The target is a ribonuclease inhibitor-like protein, or possibly one domain of it, from the fish Megalobrama amblycephala: MSFNDLQDSGVKLLSDGLKSPNCQLEKLRLCGCKVTDIGCGYLASALRSNPSHLRELDLRGNNLGESGVKMLSDLLNDPNCTLNKFMYVEQ

The starting binder is a nanobody, numbered sequentially along its chain: QVQLQESGGGLVQAGGSLRLSCAASGSIALPYRMTWYRQAPGKQREWVATMNSKGETRYASSVEGRFTLSRDNAKNTVYLQMNSLKPEDTAVYYCNLVDLYGGYWGQGTQVTVSS

Here is the predicted structure of the unmutated complex.
């Protein structure tokens, strides 16, 4: 089953789960899921709340906008962020 | 692509010091983050310390006060100064770099602290 149509509201629910101290998810792939800057905001908040578990984030194929890109860039500069693989721009 | 090379590992007695280097080559996109991890035999890889492209740092509680990150921007190299070493610091130390296009790993350097 491929990812599609998760959208920002689905990302919010996922992000609420990521904030749980019991969440052990290490890799998250949301390619082509109609995520926008709103969804980026939810993800950034969650990753600051529980950064020690999620290591990889793939957001390629979404229209994140300048604001979404800025939020993700700020997350990389956040010293609390523990991602060791991050992709959102198609190369 | 970005390539990472760790160096500076070795054998040292407890209480001693080592300085590890992670040299990056290739095209690094801003912003980026460089992180040290370590892995002891039979254990999971653990986070040690992180420096962002602005030079802000964070350390694991097990190493805070003993380990210090620094950077030489001219050489694209991050250093991990390890003081007051303990036998439990024995591990392979890995360097990781993350930018907006991917994540990159070095091959690791062995640190062995004898009692």
């Amino acid at each position: 089953m491929s990812f599609n149509d998760l959208q920002d509201s689905g990302v919010k629910l996922l992000s609420d789960g990521l904030k749980s101290p019991n969440c052990q998810l290490e890799k998250l792939r949301l390619c082509g899921c109609k995520v926008t800057d709103i969804g980026c905001g939810y993800l950034a908040s969650a990753l600051r709340s529980n950064p020690s578990h999620l290591r990889e984030l793939d957001l390629r194929g979404n229209n994140l906008g300048e604001s979404g890109v800025k939020m993700l860039s700020d997350l990389l500069n956040d010293p609390n962020c523990t991602l060791n693989k991050f992709m959102y721009v198609e190369q | 692509q970005v390539q990472l090379q760790e160096s500076g590992g070795g054998l040292v007695q407890a209480g001693g010091s080592l300085r590890l280097s992670c040299a990056a080559s290739g095209s690094i996109a801003l912003p980026y983050r460089m992180t040290w991890y370590r892995q002891a035999p039979g254990k999971q890889r653990e986070w040690v310390a992180t420096m962002n492209s602005k030079g802000e740092t964070r350390y694991a509680s097990s190493v805070e006060g003993r380990f210090t990150l620094s950077r030489d921007n001219a050489k694209n190299t991050v250093y991990l100064q390890m003081n007051s070493l303990k036998p439990e610091d024995t591990a392979v130390y890995y360097c990781n770099l993350v930018d907006l296009y991917g994540g990159y790993w070095g091959q690791g350097t062995q640190v062995t602290v004898s009692s």

The site runs from a target helix carrying S73, L76 and N77, through the loop D78 to N84, to a short strand around F86 and the tail Y88 to Q91. All structures and outcomes here come from computer modelling, and none is measured. Each candidate makes swaps in the template, the best nanobody so far.

What happens with T57I and R58Q in CDR2, plus L100F in CDR3?

Result: Predicted binding is weaker, with no reliable pose. In the template, R58 lies against the target's P79 and hydrogen-bonds to N80, L100 meets L76, F86 and Y88, and T57 has no lasting contact. Glutamine's shorter reach or phenylalanine's bulk could be responsible.

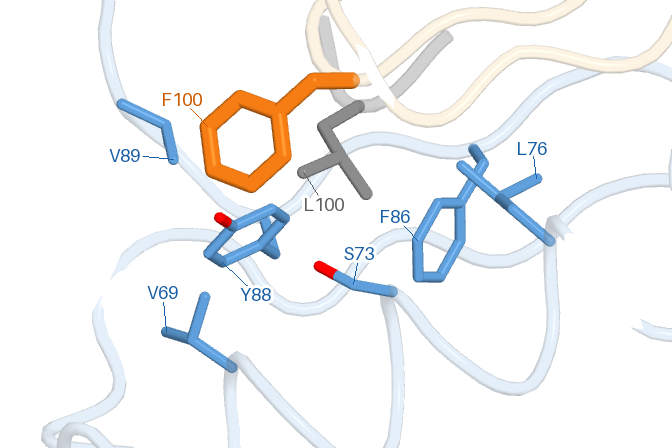
L100F overlaid on the template's pose near L76, F86 and Y88, with old side chain gray, new orange and target blue. In every panel, a dashed line is a polar contact in that particular model; the text follows the consensus of the predictions, so the two can differ.

What about D99T alone, in CDR3?

Result: A predicted gain, making this the template. Both side chains only graze the target's L76 and F86, so no new contact explains it. Removing a charge near these hydrophobic residues may help.

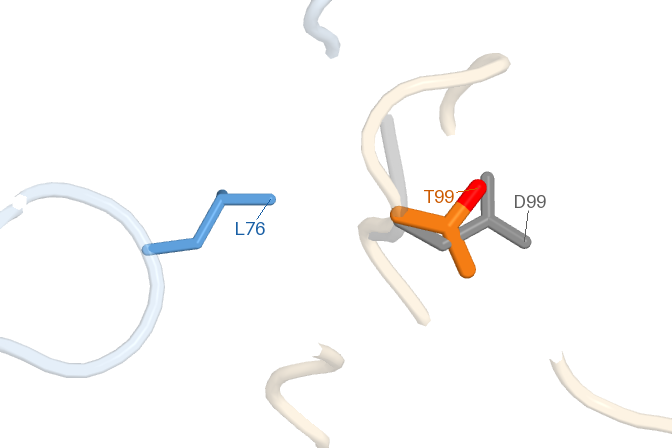
D99T beside the target's L76.

How does L30S in CDR1 fare with K54Y and T57K in CDR2?

Result: Predicted binding is essentially unchanged, and the template stays. Tyrosine rests against the target's N77, which lysine only brushed, while positions 30 and 57 make no consistent contact before or after.

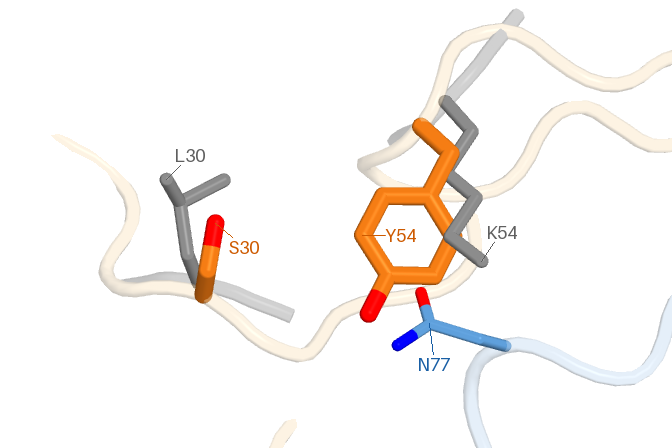
K54Y and L30S, with the target's N77.

What do P31H, R58S and V98Y do, one in each CDR?

Result: A large predicted loss. The template's P31 sits on the target's S73 and L76, V98 on L76 and N84, and R58 on P79 and N80. The candidate has no dependable pose, perhaps because rings crowd the space around L76 or serine falls short of the loop.

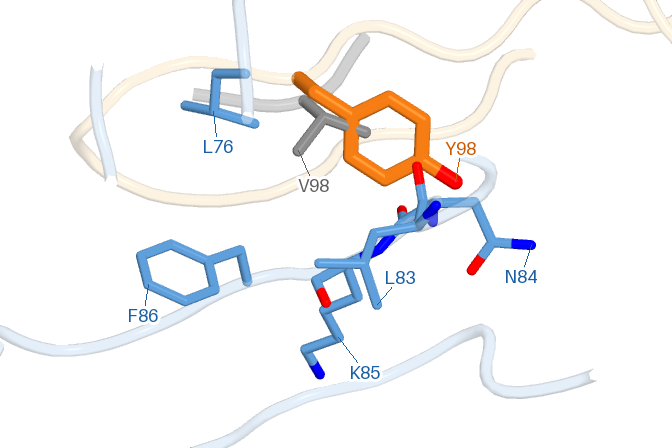
V98Y overlaid on the template's pose near L76 and N84.

And R33F in CDR1, with Y101H and G103K in CDR3?

Result: This is a much poorer predicted binder, with uncertain placement. R33 had hydrogen-bonded to the target's backbone at L76 and L83, which phenylalanine's side chain cannot do. Y101 on V89 and G103, skimming N84 to F86, change too, so the cause is unresolved.

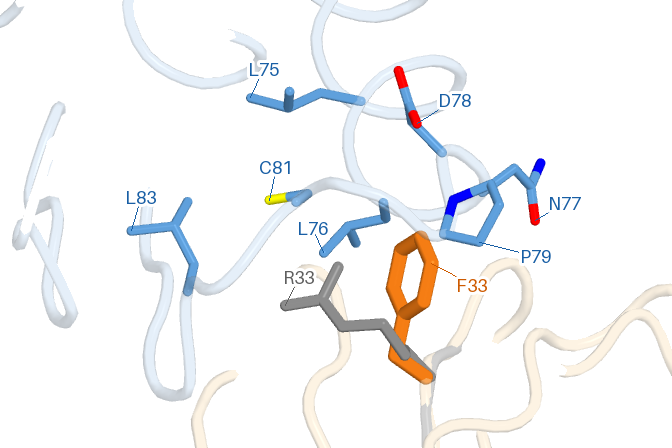
R33F overlaid on the template's pose near L76, C81 and L83.

What follows from N52Q and K54S in CDR2, with L100V?

Result: The candidate underperforms in silico and lacks a convincing pose. N52 had hydrogen-bonded to the backbone of the target's N77, which K54 hardly reached. Longer glutamine may misplace that bond, or valine may cover less of L72, L76, F86 and Y88 than leucine did.

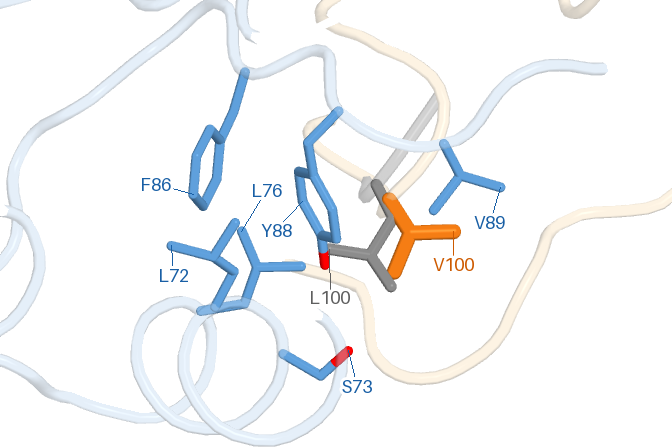
L100V among the target's L72, L76, F86 and Y88.

What if R33K joins T99W and G102Y in CDR3?

Result: The trio is expected to reduce affinity sharply, and no clear pose emerges. The template's G102 hydrogen-bonds backbone to backbone with the target's F86, and T99 lies close by. Large rings might disrupt that approach, and lysine may not reproduce arginine's bonds.

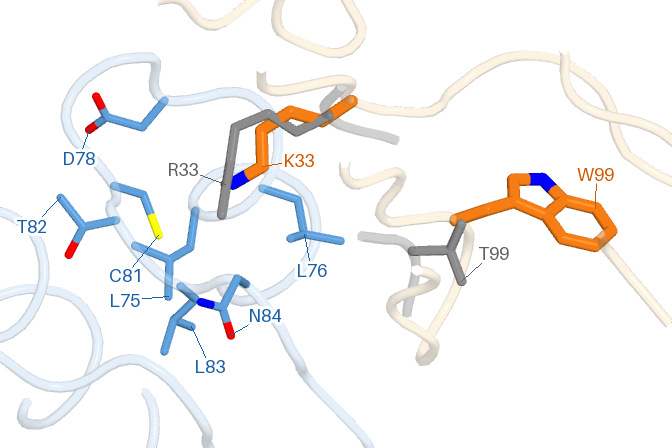
R33K and T99W overlaid on the template's pose near L76 and L83.

How about Y32F in CDR1, together with K54Y and L100M?

Result: A large predicted gain, and all three swaps enter the template. Where leucine met the target's L72, L76, F86 and Y88, methionine lies along Y88 and V89 and forms a backbone-to-backbone hydrogen bond with Y88. Y54 rests on N77, while position 32 still just grazes L76 and N77.

Elsewhere, the binder's P31 reaches N77, T50 reaches P79, and R33 adds a bond to C81's backbone. Flexible methionine may let the interface settle differently, but no swap is isolated.

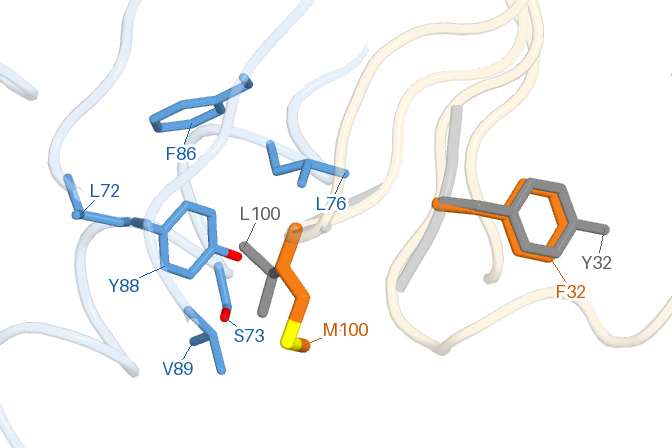
L100M and Y32F, with the target's L76, F86, Y88 and V89.

What comes of R33L, S53N in CDR2, and G102D?

Result: Predicted binding is far weaker, and the pose is unreliable. Leucine cannot supply R33's hydrogen bonds, and asparagine may disturb those S53 made to the target's N77. Aspartate adds charge where G102 now only skims K85 to M87.

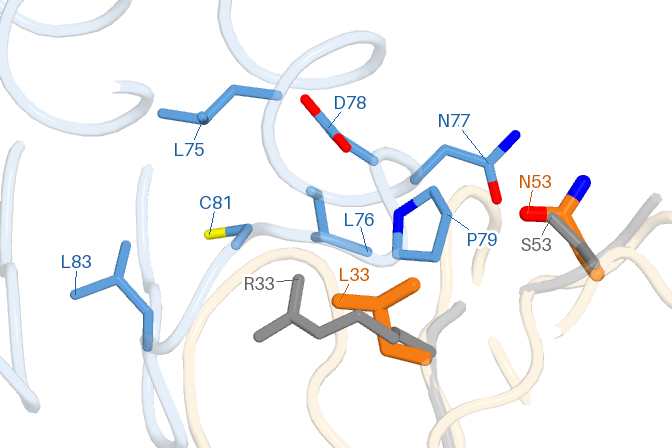
R33L and S53N overlaid on the template's pose near L76, N77 and C81.

Where do N52Y, T99N and G102Q lead?

Result: To a heavy predicted loss, without a trustworthy pose. T99 and G102 touched the target only lightly, so one suspect is bulky tyrosine replacing the asparagine that bonded to N77's backbone.

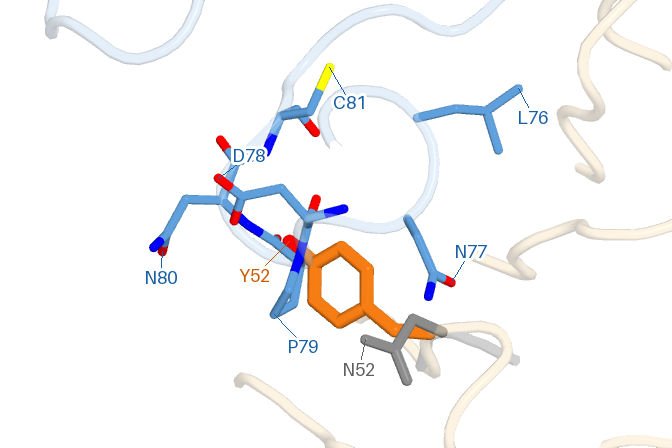
N52Y overlaid on the template's pose near N77 and P79.

What does R33K do by itself?

Result: It underperforms badly in silico. Lysine keeps the positive charge and the bonds to the target's backbone at C81 and L83, but only packs against L76, where arginine also bonded. The binder's M100 gains contact with the helix, while P31 loses L76, T50 loses P79, and S53 loses its backbone bond to N77. Arginine's broad, forked tip seems to hold the helix and loop in a way lysine cannot.

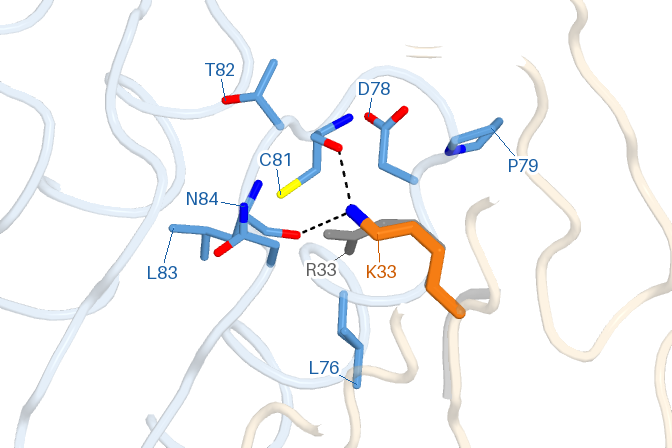
R33K beside the target's L76, C81 and L83.

And the combination of R33S, N52I and Y54R?

Result: A much poorer predicted binder, which the model cannot place with confidence. Serine is probably too short for R33's bonds, isoleucine lacks the amide N52 offered the target's N77, and Y54's ring against N77 is gone.

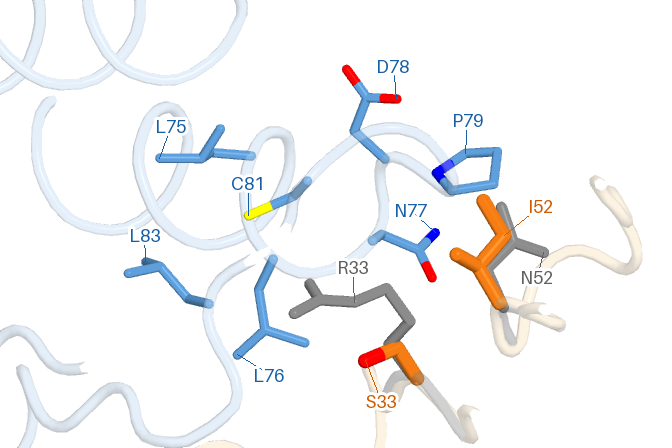
R33S and N52I overlaid on the template's pose near L76, N77 and C81.

How do R33Q, Y54M and M100F compare?

Result: They are expected to reduce affinity greatly, leaving the pose in doubt. Glutamine can donate hydrogen bonds but is shorter than arginine and uncharged. Y54's fit on the target's N77 and M100's along Y88 and V89 may also suffer.

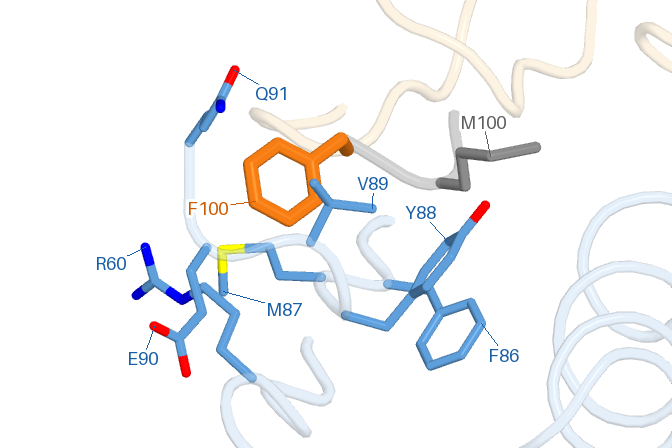
M100F near the target's F86, Y88 and V89.

What is the effect of T57K, T99D and M100I?

Result: A predicted loss. Isoleucine still touches the target's Y88 and V89 but lacks methionine's backbone bond to Y88, perhaps because its branching constrains the loop. Position 57 stays clear of the target, and position 99 still grazes L76 and F86, though restoring aspartate undoes an earlier gain.

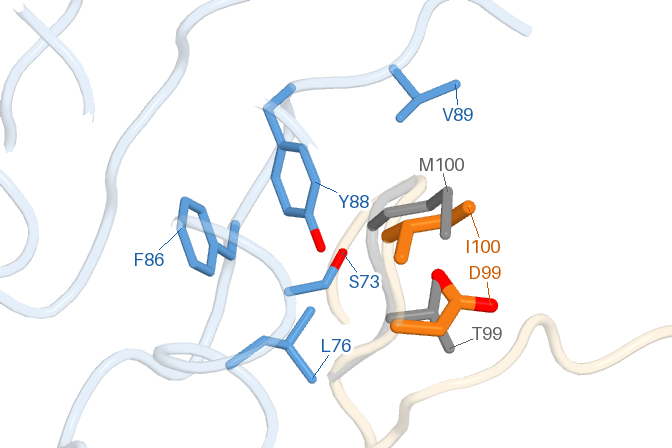
M100I and T99D, with the target's L76, Y88 and V89.

What happens with F32D alone?

Result: Predicted binding is much weaker, with no credible pose. F32 made only glancing contact with the target's L76 and N77, which hardly explains so large an effect. Its ring may support CDR1 next to R33, or a charge may be unwelcome here.

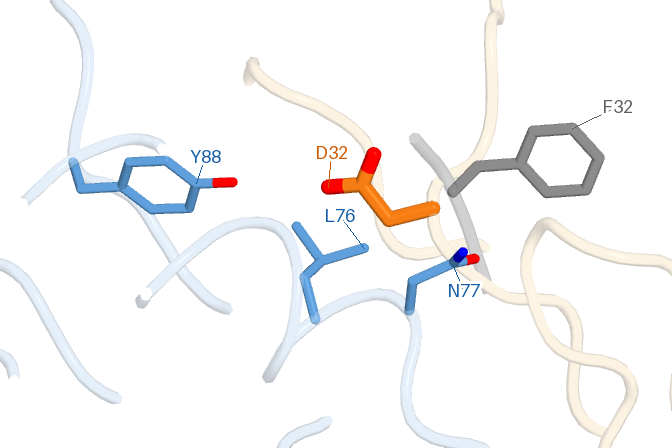
F32D overlaid on the template's pose near L76 and N77.

What about R33Y, N52I and R58V?

Result: The candidate falls far behind in silico, with no settled pose. It replaces polar side chains that bonded to the target's L76, N77, N80, C81 and L83 with more hydrophobic ones, which probably suit this polar stretch poorly.

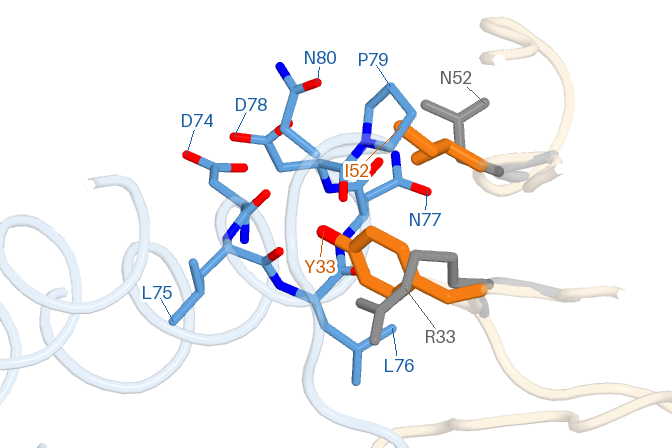
R33Y and N52I overlaid on the template's pose near L76, N77 and P79.

How does T50Y, in CDR2, fare alone?

Result: The predicted loss is large. Tyrosine touches the target's P79 as threonine did, but the binder's P31 loses N77 and R58 no longer packs against N80. The bigger ring may wedge the surfaces apart.

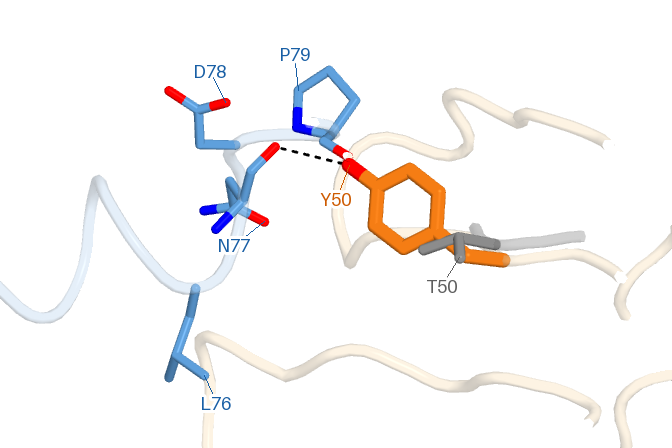
T50Y beside the target's N77 and P79.

And S53F on its own?

Result: This swap is expected to reduce affinity substantially. Serine hydrogen-bonded to the target's N77 through both side chain and backbone, whereas phenylalanine merely brushes it. R33 also loses its bond to C81, suggesting that the disturbance spreads.

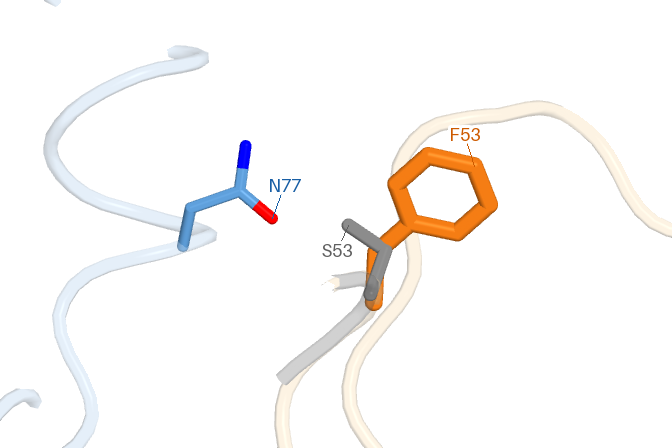
S53F beside the target's N77.

The best design overall carries Y32F, K54Y, D99T and L100M. It is a far better predicted binder than the start, with a moderately confident modelled interface: QVQLQESGGGLVQAGGSLRLSCAASGSIALPFRMTWYRQAPGKQREWVATMNSYGETRYASSVEGRFTLSRDNAKNTVYLQMNSLKPEDTAVYYCNLVTMYGGYWGQGTQVTVSS

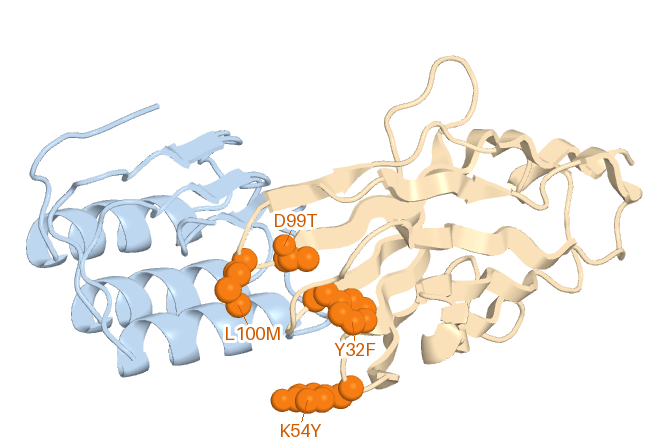
The final complex, target pale blue and binder pale orange, with changed side chains as orange spheres.

So what does this target want? The predictions favor arginine at binder position 33, bonding to the target's backbone at L76, C81 and L83; even lysine is a poor substitute. Around the target's N77 and P79, they favor compact polar side chains at binder positions 50, 52 and 53, with R58 reaching N80. Bulky rings at 50 and 53 are best avoided, while the case for N52 and R58 rests on combined swaps.

Along the strand and tail, the favored design puts flexible M100 against the target's Y88 and V89, with Y101 beside it. The binder's P31 and V98 cover L76, and N96 and W105 meet N84, though none was tested alone. Even lightly touching positions matter: the predictions favor an aromatic ring at 32 and threonine at 99, and disfavor aspartate at either.